# Side-chain swaps in a minibinder against a Bacillota protein

The target was the large polyvalent protein associated domain-containing protein from Bacillota, possibly a single domain of it.

Target sequence: MMELKIASRTCRDQTGEPRTFHYALTVDTVETDTFCCENYGVRVWEDHGEDETIPGITTSASRIDELMTLLVDNRVGPAGLRDVVEDWL

Starting binder sequence: SNFDISKFMKEIDERKEKAIKALESFIKLGPSKEELKERADHLADRIQLHIKYLKEFIEDKESDDKFDEKEVNDFINVLKKKKAYVLSLQ

The predicted pose of the binder on its target:
Amino acid sequence: MMELKIASRTCRDQTGEPRTFHYALTVDTVETDTFCCENYGVRVWEDHGEDETIPGITTSASRIDELMTLLVDNRVGPAGLRDVVEDWL
Amino acid sequence: SNFDISKFMKEIDERKEKAIKALESFIKLGPSKEELKERADHLADRIQLHIKYLKEFIEDKESDDKFDEKEVNDFINVLKKKKAYVLSLQ
Repeated sequence: MMELKIASRTCRDQTGEPRTFHYALTVDTVETDTFCCENYGVRVWEDHGEDETIPGITTSASRIDELMTLLVDNRVGPAGLRDVVEDWL
Repeated sequence: SNFDISKFMKEIDERKEKAIKALESFIKLGPSKEELKERADHLADRIQLHIKYLKEFIEDKESDDKFDEKEVNDFINVLKKKKAYVLSLQ
């Protein structure tokens, strides 16, 4: 599984403490002599904190980009990642 | 955790070259124009996704990751050429 980090986003929790979330595309590949397929997922983590990965969500580049945009723009943290992805599907 | 953009670029380059060779092999099987277009467009879209996200990585002002911007931009241009080649095969 390969990963491309895309973005970092800082927000503040209810106590005013800063939290920084990192977002990555995950890529799993299946290859033969005449076929190449990529299955995309997402990873969201916090330094010295939670780290959640959901691999193999879709083979569609456009669909994974919609999901990634949703995650990054809304500062979705690792604890909320699974719920957001499940609602999005 | 430490993200190694150079490792990612090397791995993606190798995989995109393999995907291009697979498309070239598929062409030798004599597919219809519609089959070829679908496969070429799908590969081009995957290359474009990586181009977009590499640009987002270097443009992200909230990240403190360190990287060689020239190296990443050069690789983006490599991917653009691969995308153009893929689209020329249809």

Every structure and outcome described here was predicted by a model, and none was measured experimentally.

## Glu62→Leu

In the starting binder, the first baseline, loop residue Glu62 formed salt bridges with target Arg9 and Arg75 and hydrogen-bonded to the Thr10 backbone. Were the binder to take on Glu62→Leu, the predicted result would be essentially no change in binding. Leucine gave up those interactions and rested against target Ser8, suggesting that the salt bridges were dispensable. The swap was not kept.

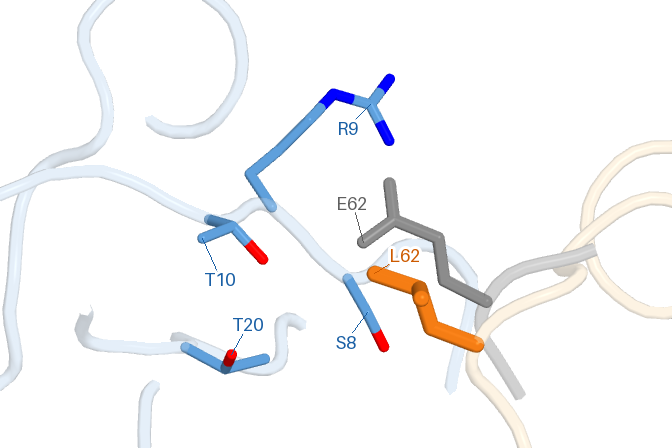
Glu62→Leu near target Ser8, Arg9 and Thr10, with the old binder overlaid on the new pose (old side chain gray, new orange, target residues blue). Each close-up shows one of several predicted models, with close polar atoms joined by dashes; the text follows the consensus of the predictions, so the two can differ.

## Leu49→Asp

Leu49, in the binder's second helix, sat against target Tyr40, Ala61 and Asp65. With Leu49→Asp, predicted affinity for the target worsened. Aspartate only grazed Tyr40 and Ala61, and its charge was probably unwelcome on a largely nonpolar patch beside the target's acidic Asp65.

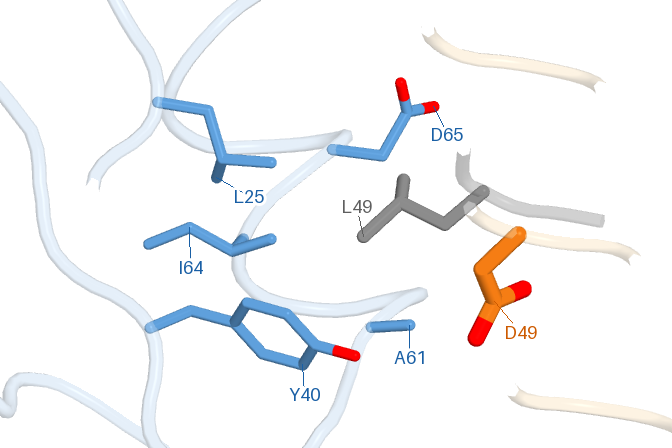
Leu49→Asp with target Tyr40, Ala61, Ile64 and Asp65.

## Leu49→Trp

This mutant replaced the same leucine, lodged against target Tyr40, Ala61 and Asp65, with tryptophan. In the Leu49→Trp variant, modelled recognition of the target was far poorer. The tryptophan could not be placed reliably, so crowding by its large ring remained only a plausible explanation.

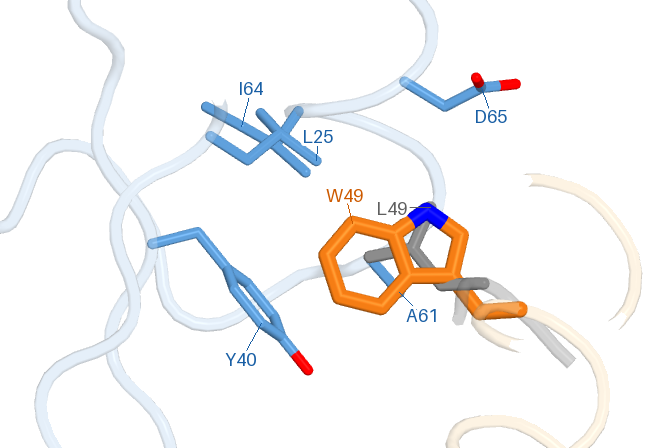
Leu49→Trp with target Tyr40, Ala61, Ile64 and Asp65.

## Glu56→Trp

Glu56, further along the binder's second helix, touched target Ile6. Glu56→Trp was worth a look because it improved predicted binding. Tryptophan kept Ile6 and reached Met68 and Val72 on a target helix, likely covering nonpolar surface that a carboxylate suited poorly. This mutant became the baseline.

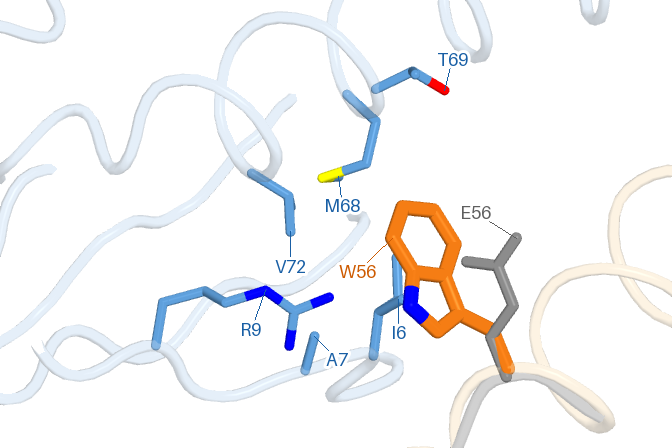
Glu56→Trp among target Ile6, Ala7, Met68 and Val72.

## Phe3→Tyr

Binder loop residue Phe3 lay on target strand residues Leu4 and Lys5. In the modelled complex, the Phe3→Tyr mutant bound about as favorably as the baseline. Tyrosine stayed on Lys5 and hydrogen-bonded to its backbone but left Leu4, perhaps an even trade. Phe3 was retained.

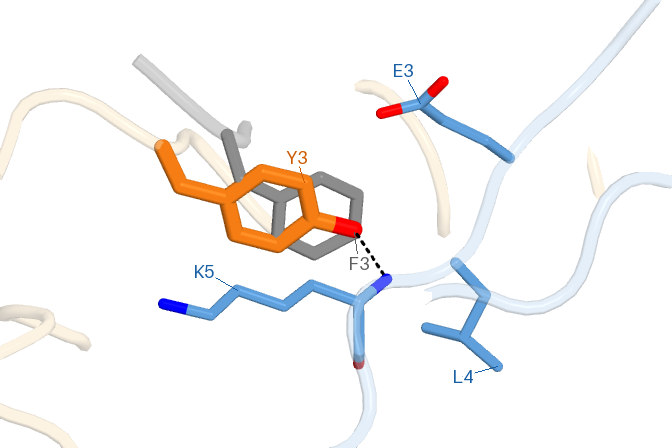
Phe3→Tyr beside target Glu3, Leu4 and Lys5.

## Phe3→Asp

Here the binder ring lying on target Leu4 and Lys5 was exchanged for a short, acidic side chain. In a word, the prediction for Phe3→Asp was neutral. Aspartate made no lasting contact with the target, which implied that the ring had contributed little. The baseline stood.

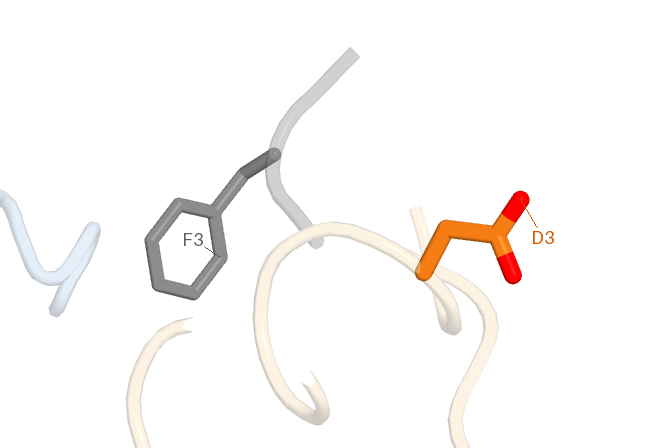
Phe3→Asp, with the old binder overlaid on the new pose and no target residue near enough to draw.

## Arg39→Leu

Arg39, in the binder's second helix, hydrogen-bonded to the backbone of target Thr34 and leaned on Phe35. Were the binder to adopt Arg39→Leu, the expected result would be weaker binding. Leucine still met Phe35 but could not make the hydrogen bond, a likely cause. Binder Ala19 and Ala22 also lost touch with target Cys36 and Thr34, respectively.

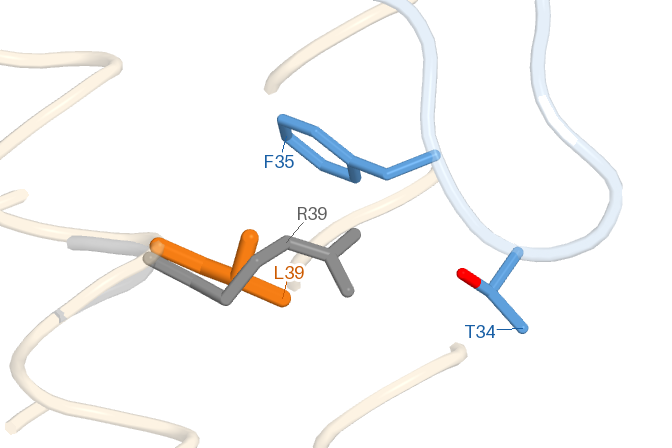
Arg39→Leu beside target Thr34 and Phe35.

## Phe26→Asn

Phe26, in the binder's first helix, only brushed target Thr34. With Phe26→Asn, computed affinity worsened. Asparagine found no stable partner, and binder Ala22 came away from target Thr34 and Phe35. The ring may have supported the binder's own shape, since its direct contact explained little.

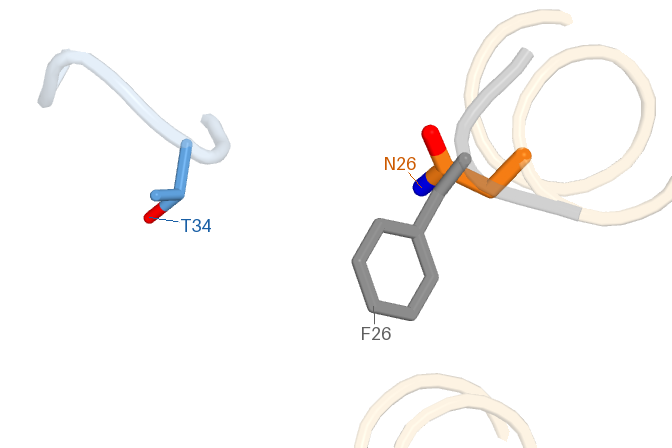
Phe26→Asn near target Thr34.

## Glu62→Asp

This swap shortened binder Glu62, the partner of target Arg9, Arg75 and the Thr10 backbone. In the Glu62→Asp mutant, predicted recognition was poorer. Aspartate held the Thr10 hydrogen bond and touched target Ser8, but formed no salt bridge. Leucine had shed those bridges without penalty on the earlier baseline, so their loss alone did not explain the result.

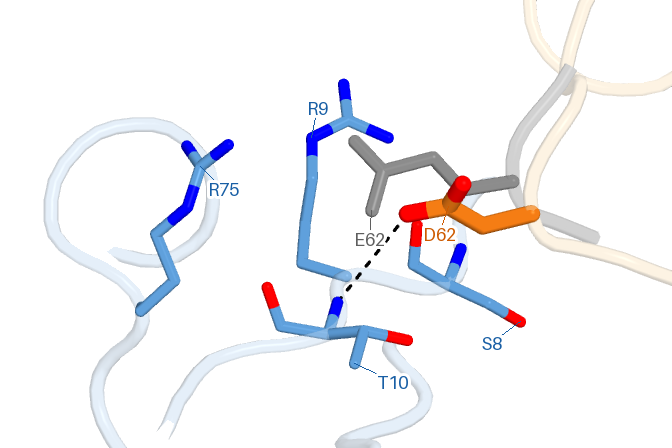
Glu62→Asp with target Ser8, Arg9, Thr10 and Arg75.

## Ile12→Lys

Ile12, in the binder's first helix, rested on target Met2. Ile12→Lys merited attention because it impaired modelled binding. Lysine left Met2 and paired with target Glu38, while binder Lys16 lost its own bridge to that residue. The mutant apparently surrendered a hydrophobic contact merely to exchange one salt bridge for another.

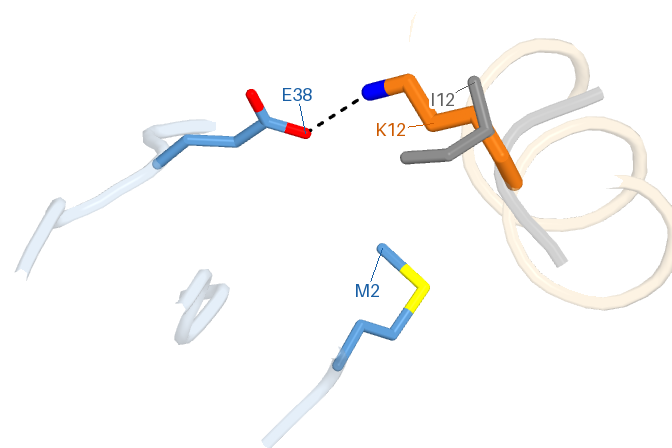
Ile12→Lys with target Met2 and Glu38.

## Arg39→Tyr

Tyrosine replaced binder Arg39, which had engaged target Phe35 and the Thr34 backbone. In the computed complex, the Arg39→Tyr mutant bound about as well as the baseline. Tyrosine lay against Thr34 and preserved the backbone hydrogen bond. Set beside the leucine result, this suggested that the bond mattered more than the charge. Arg39 stayed.

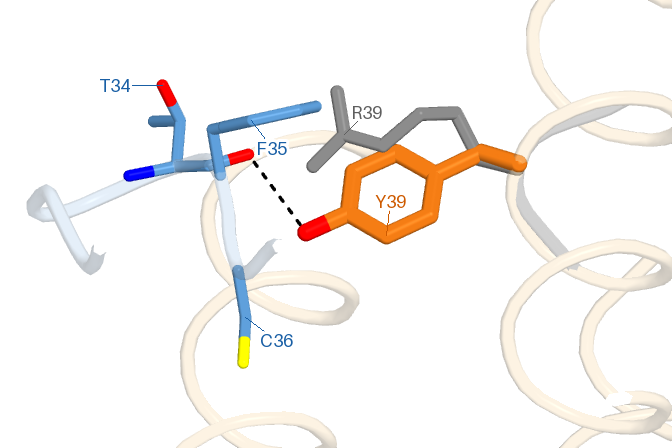
Arg39→Tyr beside target Thr34, Phe35 and Cys36.

## Asp60→Gln

Binder loop residue Asp60 touched target Ala7, hydrogen-bonded to the Ser8 backbone and formed a salt bridge with Arg9. Summed up in a word, predicted binding with Asp60→Gln was worse. Glutamine shifted to target Lys5 and Ile6 and bonded to the Ala7 backbone. These contacts probably could not make up for the lost charge pairing.

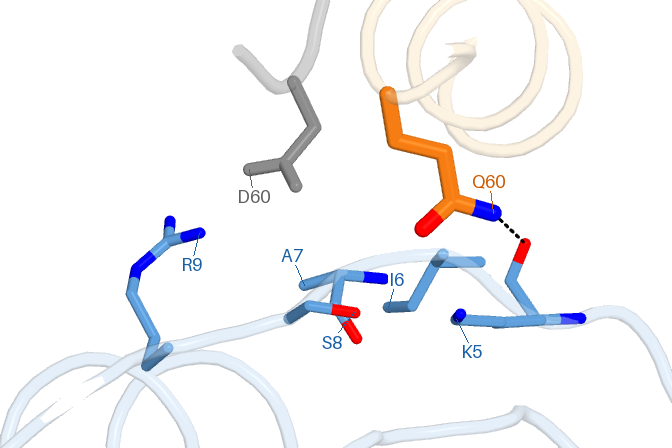
Asp60→Gln along target Lys5 through Arg9.

## Phe3→Trp

This mutant enlarged the binder ring resting on target Leu4 and Lys5. Were the binder to carry Phe3→Trp, binding would be expected to stay about the same. Tryptophan touched the same residues, again pointing to a tolerant position. The swap was not carried forward.

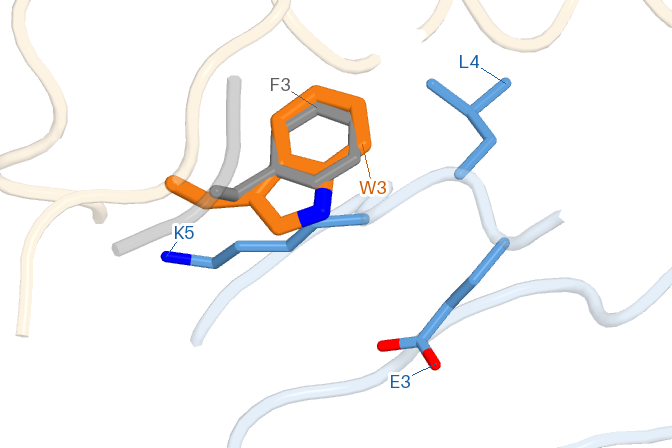
Phe3→Trp beside target Glu3, Leu4 and Lys5.

## Arg46→Glu

Arg46, in the binder's second helix, ran along target Cys36, Cys37 and Glu38, hydrogen-bonding to the Cys36 backbone and forming a salt bridge with Glu38. With Arg46→Glu, predicted affinity improved.

Glutamate lay against target Glu38 and hydrogen-bonded to its backbone, and binder His50 settled against Glu38 too. A carboxylate can accept a bond from a strand's exposed amide, which may have outweighed the nearby like charge, though the contacts did not fully explain the gain. This mutant, which also carried Trp56, became the baseline.

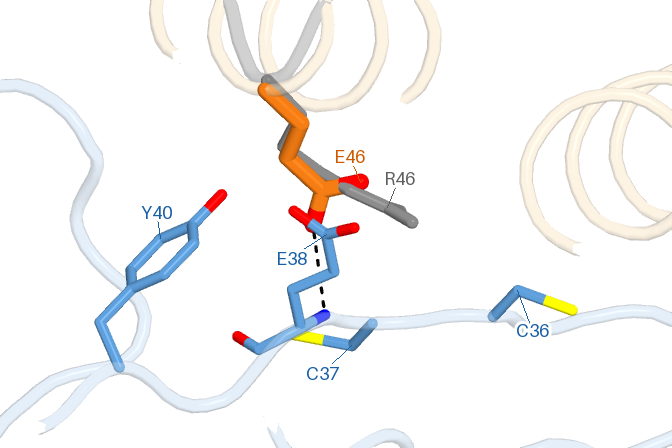
Arg46→Glu with target Cys36, Cys37, Glu38 and Tyr40.

## Leu49→Val

Binder Leu49 now nestled against target Tyr40, Ala61 and Ile64. In the Leu49→Val mutant, computed recognition was far poorer. Valine kept Tyr40 and Ala61 but fell short of Ile64, and it is also less suited to helices. Together with the aspartate and tryptophan results, this suggested a site selective for both nonpolar character and shape.

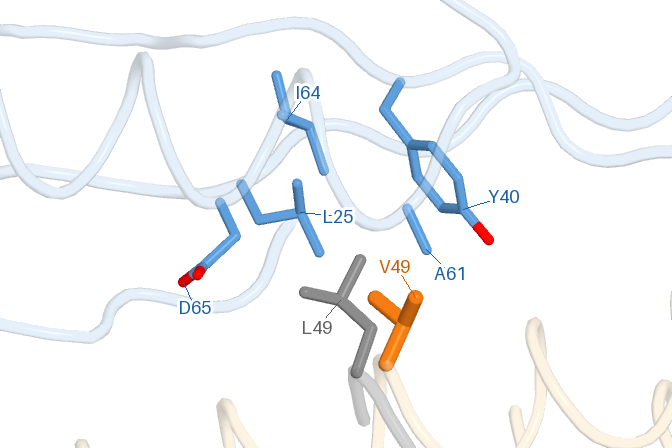
Leu49→Val with target Tyr40, Ala61 and Ile64.

## His50→Asn

His50, in the binder's second helix, touched and hydrogen-bonded to target Glu38. His50→Asn was worth noting because it hardly moved predicted binding. Asparagine had no persistent target contact, and binder Leu54 left target Leu4, so these interactions seemed expendable. The baseline kept histidine.

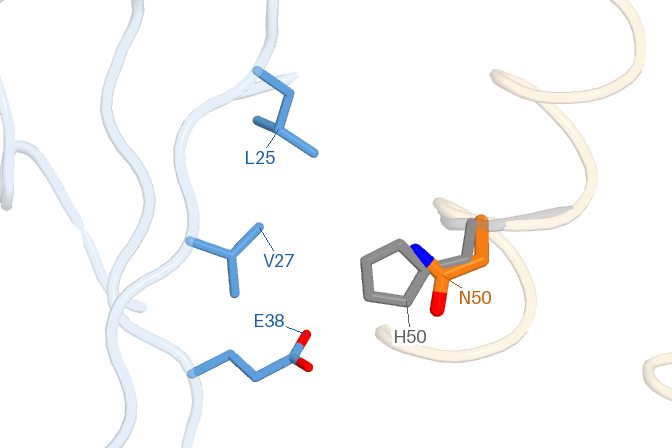
His50→Asn near target Leu25, Val27 and Glu38.

## His42→Leu

His42, also in the binder's second helix, skimmed target Cys37 and Thr59. In the predicted complex, the His42→Leu mutant bound about as favorably as the baseline. Leucine picked up target Phe35, apparently to little effect, and was not adopted.

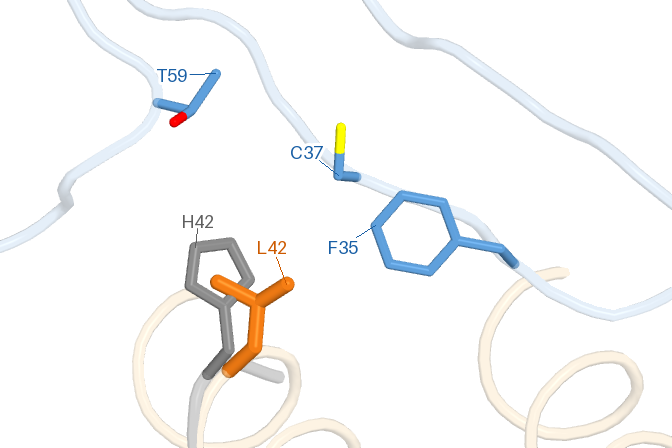
His42→Leu near target Phe35, Cys37 and Thr59.

## Ala22→Tyr

Ala22, in the binder's first helix, met target Thr34 and Phe35. The one-word prediction for Ala22→Tyr was neutral. Tyrosine kept those neighbors, added target Glu31 and Cys36, and hydrogen-bonded to Glu31. The contacts did not reveal why the broader footprint brought no benefit. Alanine remained.

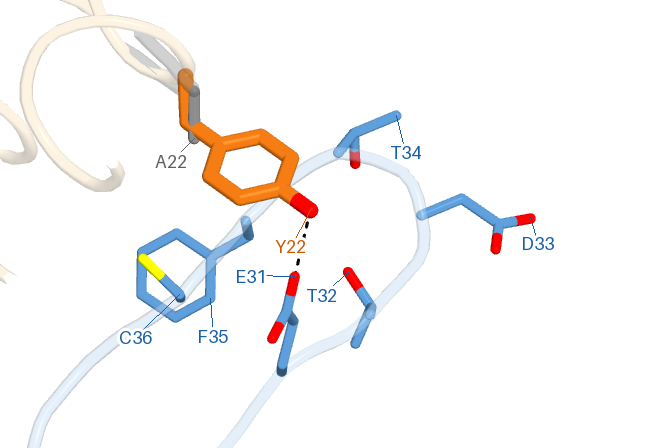
Ala22→Tyr along target Glu31 through Cys36.

## Phe26→Lys

Lysine replaced binder Phe26, whose ring had only grazed target Thr34. Were the binder to take on Phe26→Lys, the predicted result would be a large loss of binding. Lysine grazed Thr34 too, so direct contact offered no explanation. As with asparagine, a polar side chain may have disturbed the binder's internal packing.

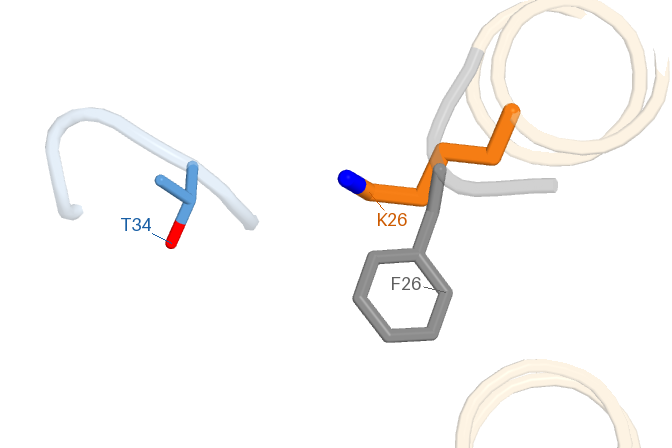
Phe26→Lys near target Thr34.

## The final design and what the target wants

The best design carried Glu56→Trp/Arg46→Glu. It was predicted to bind far better than the start, and its interface was modelled with confidence.

Final binder sequence: SNFDISKFMKEIDERKEKAIKALESFIKLGPSKEELKERADHLADEIQLHIKYLKWFIEDKESDDKFDEKEVNDFINVLKKKKAYVLSLQ

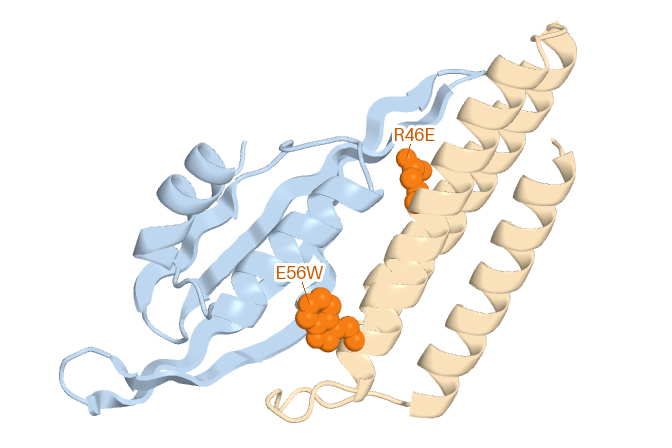
The final complex, with the target pale blue, the binder pale orange and the side chains of binder Glu46 and Trp56 as orange spheres.

The predictions favored well-fitted hydrophobic side chains on the binder's second helix: leucine at 49 against target Tyr40, Ala61 and Ile64, and tryptophan at 56 across target Ile6, Met68 and Val72. Binder Tyr53 lay between them on target Ile6, Leu25, Asp65 and Met68, but was never varied. On the first helix, the preferred residues were Ile12, over target Met2, and Phe26, possibly for structural support.

The favored polar residues engaged the target's backbone: a hydrogen-bonding arginine or tyrosine at binder position 39 for Thr34, glutamate at 46 for Glu38, and aspartate at 60 for Ser8, where it also paired with target Arg9. Binder positions 3, 22, 42 and 50 tolerated the swaps tried.

The predictions argued against acidic, bulkier or shorter residues at binder position 49, polar residues at 26, lysine at 12, leucine at 39, glutamine at 60 and aspartate at 62.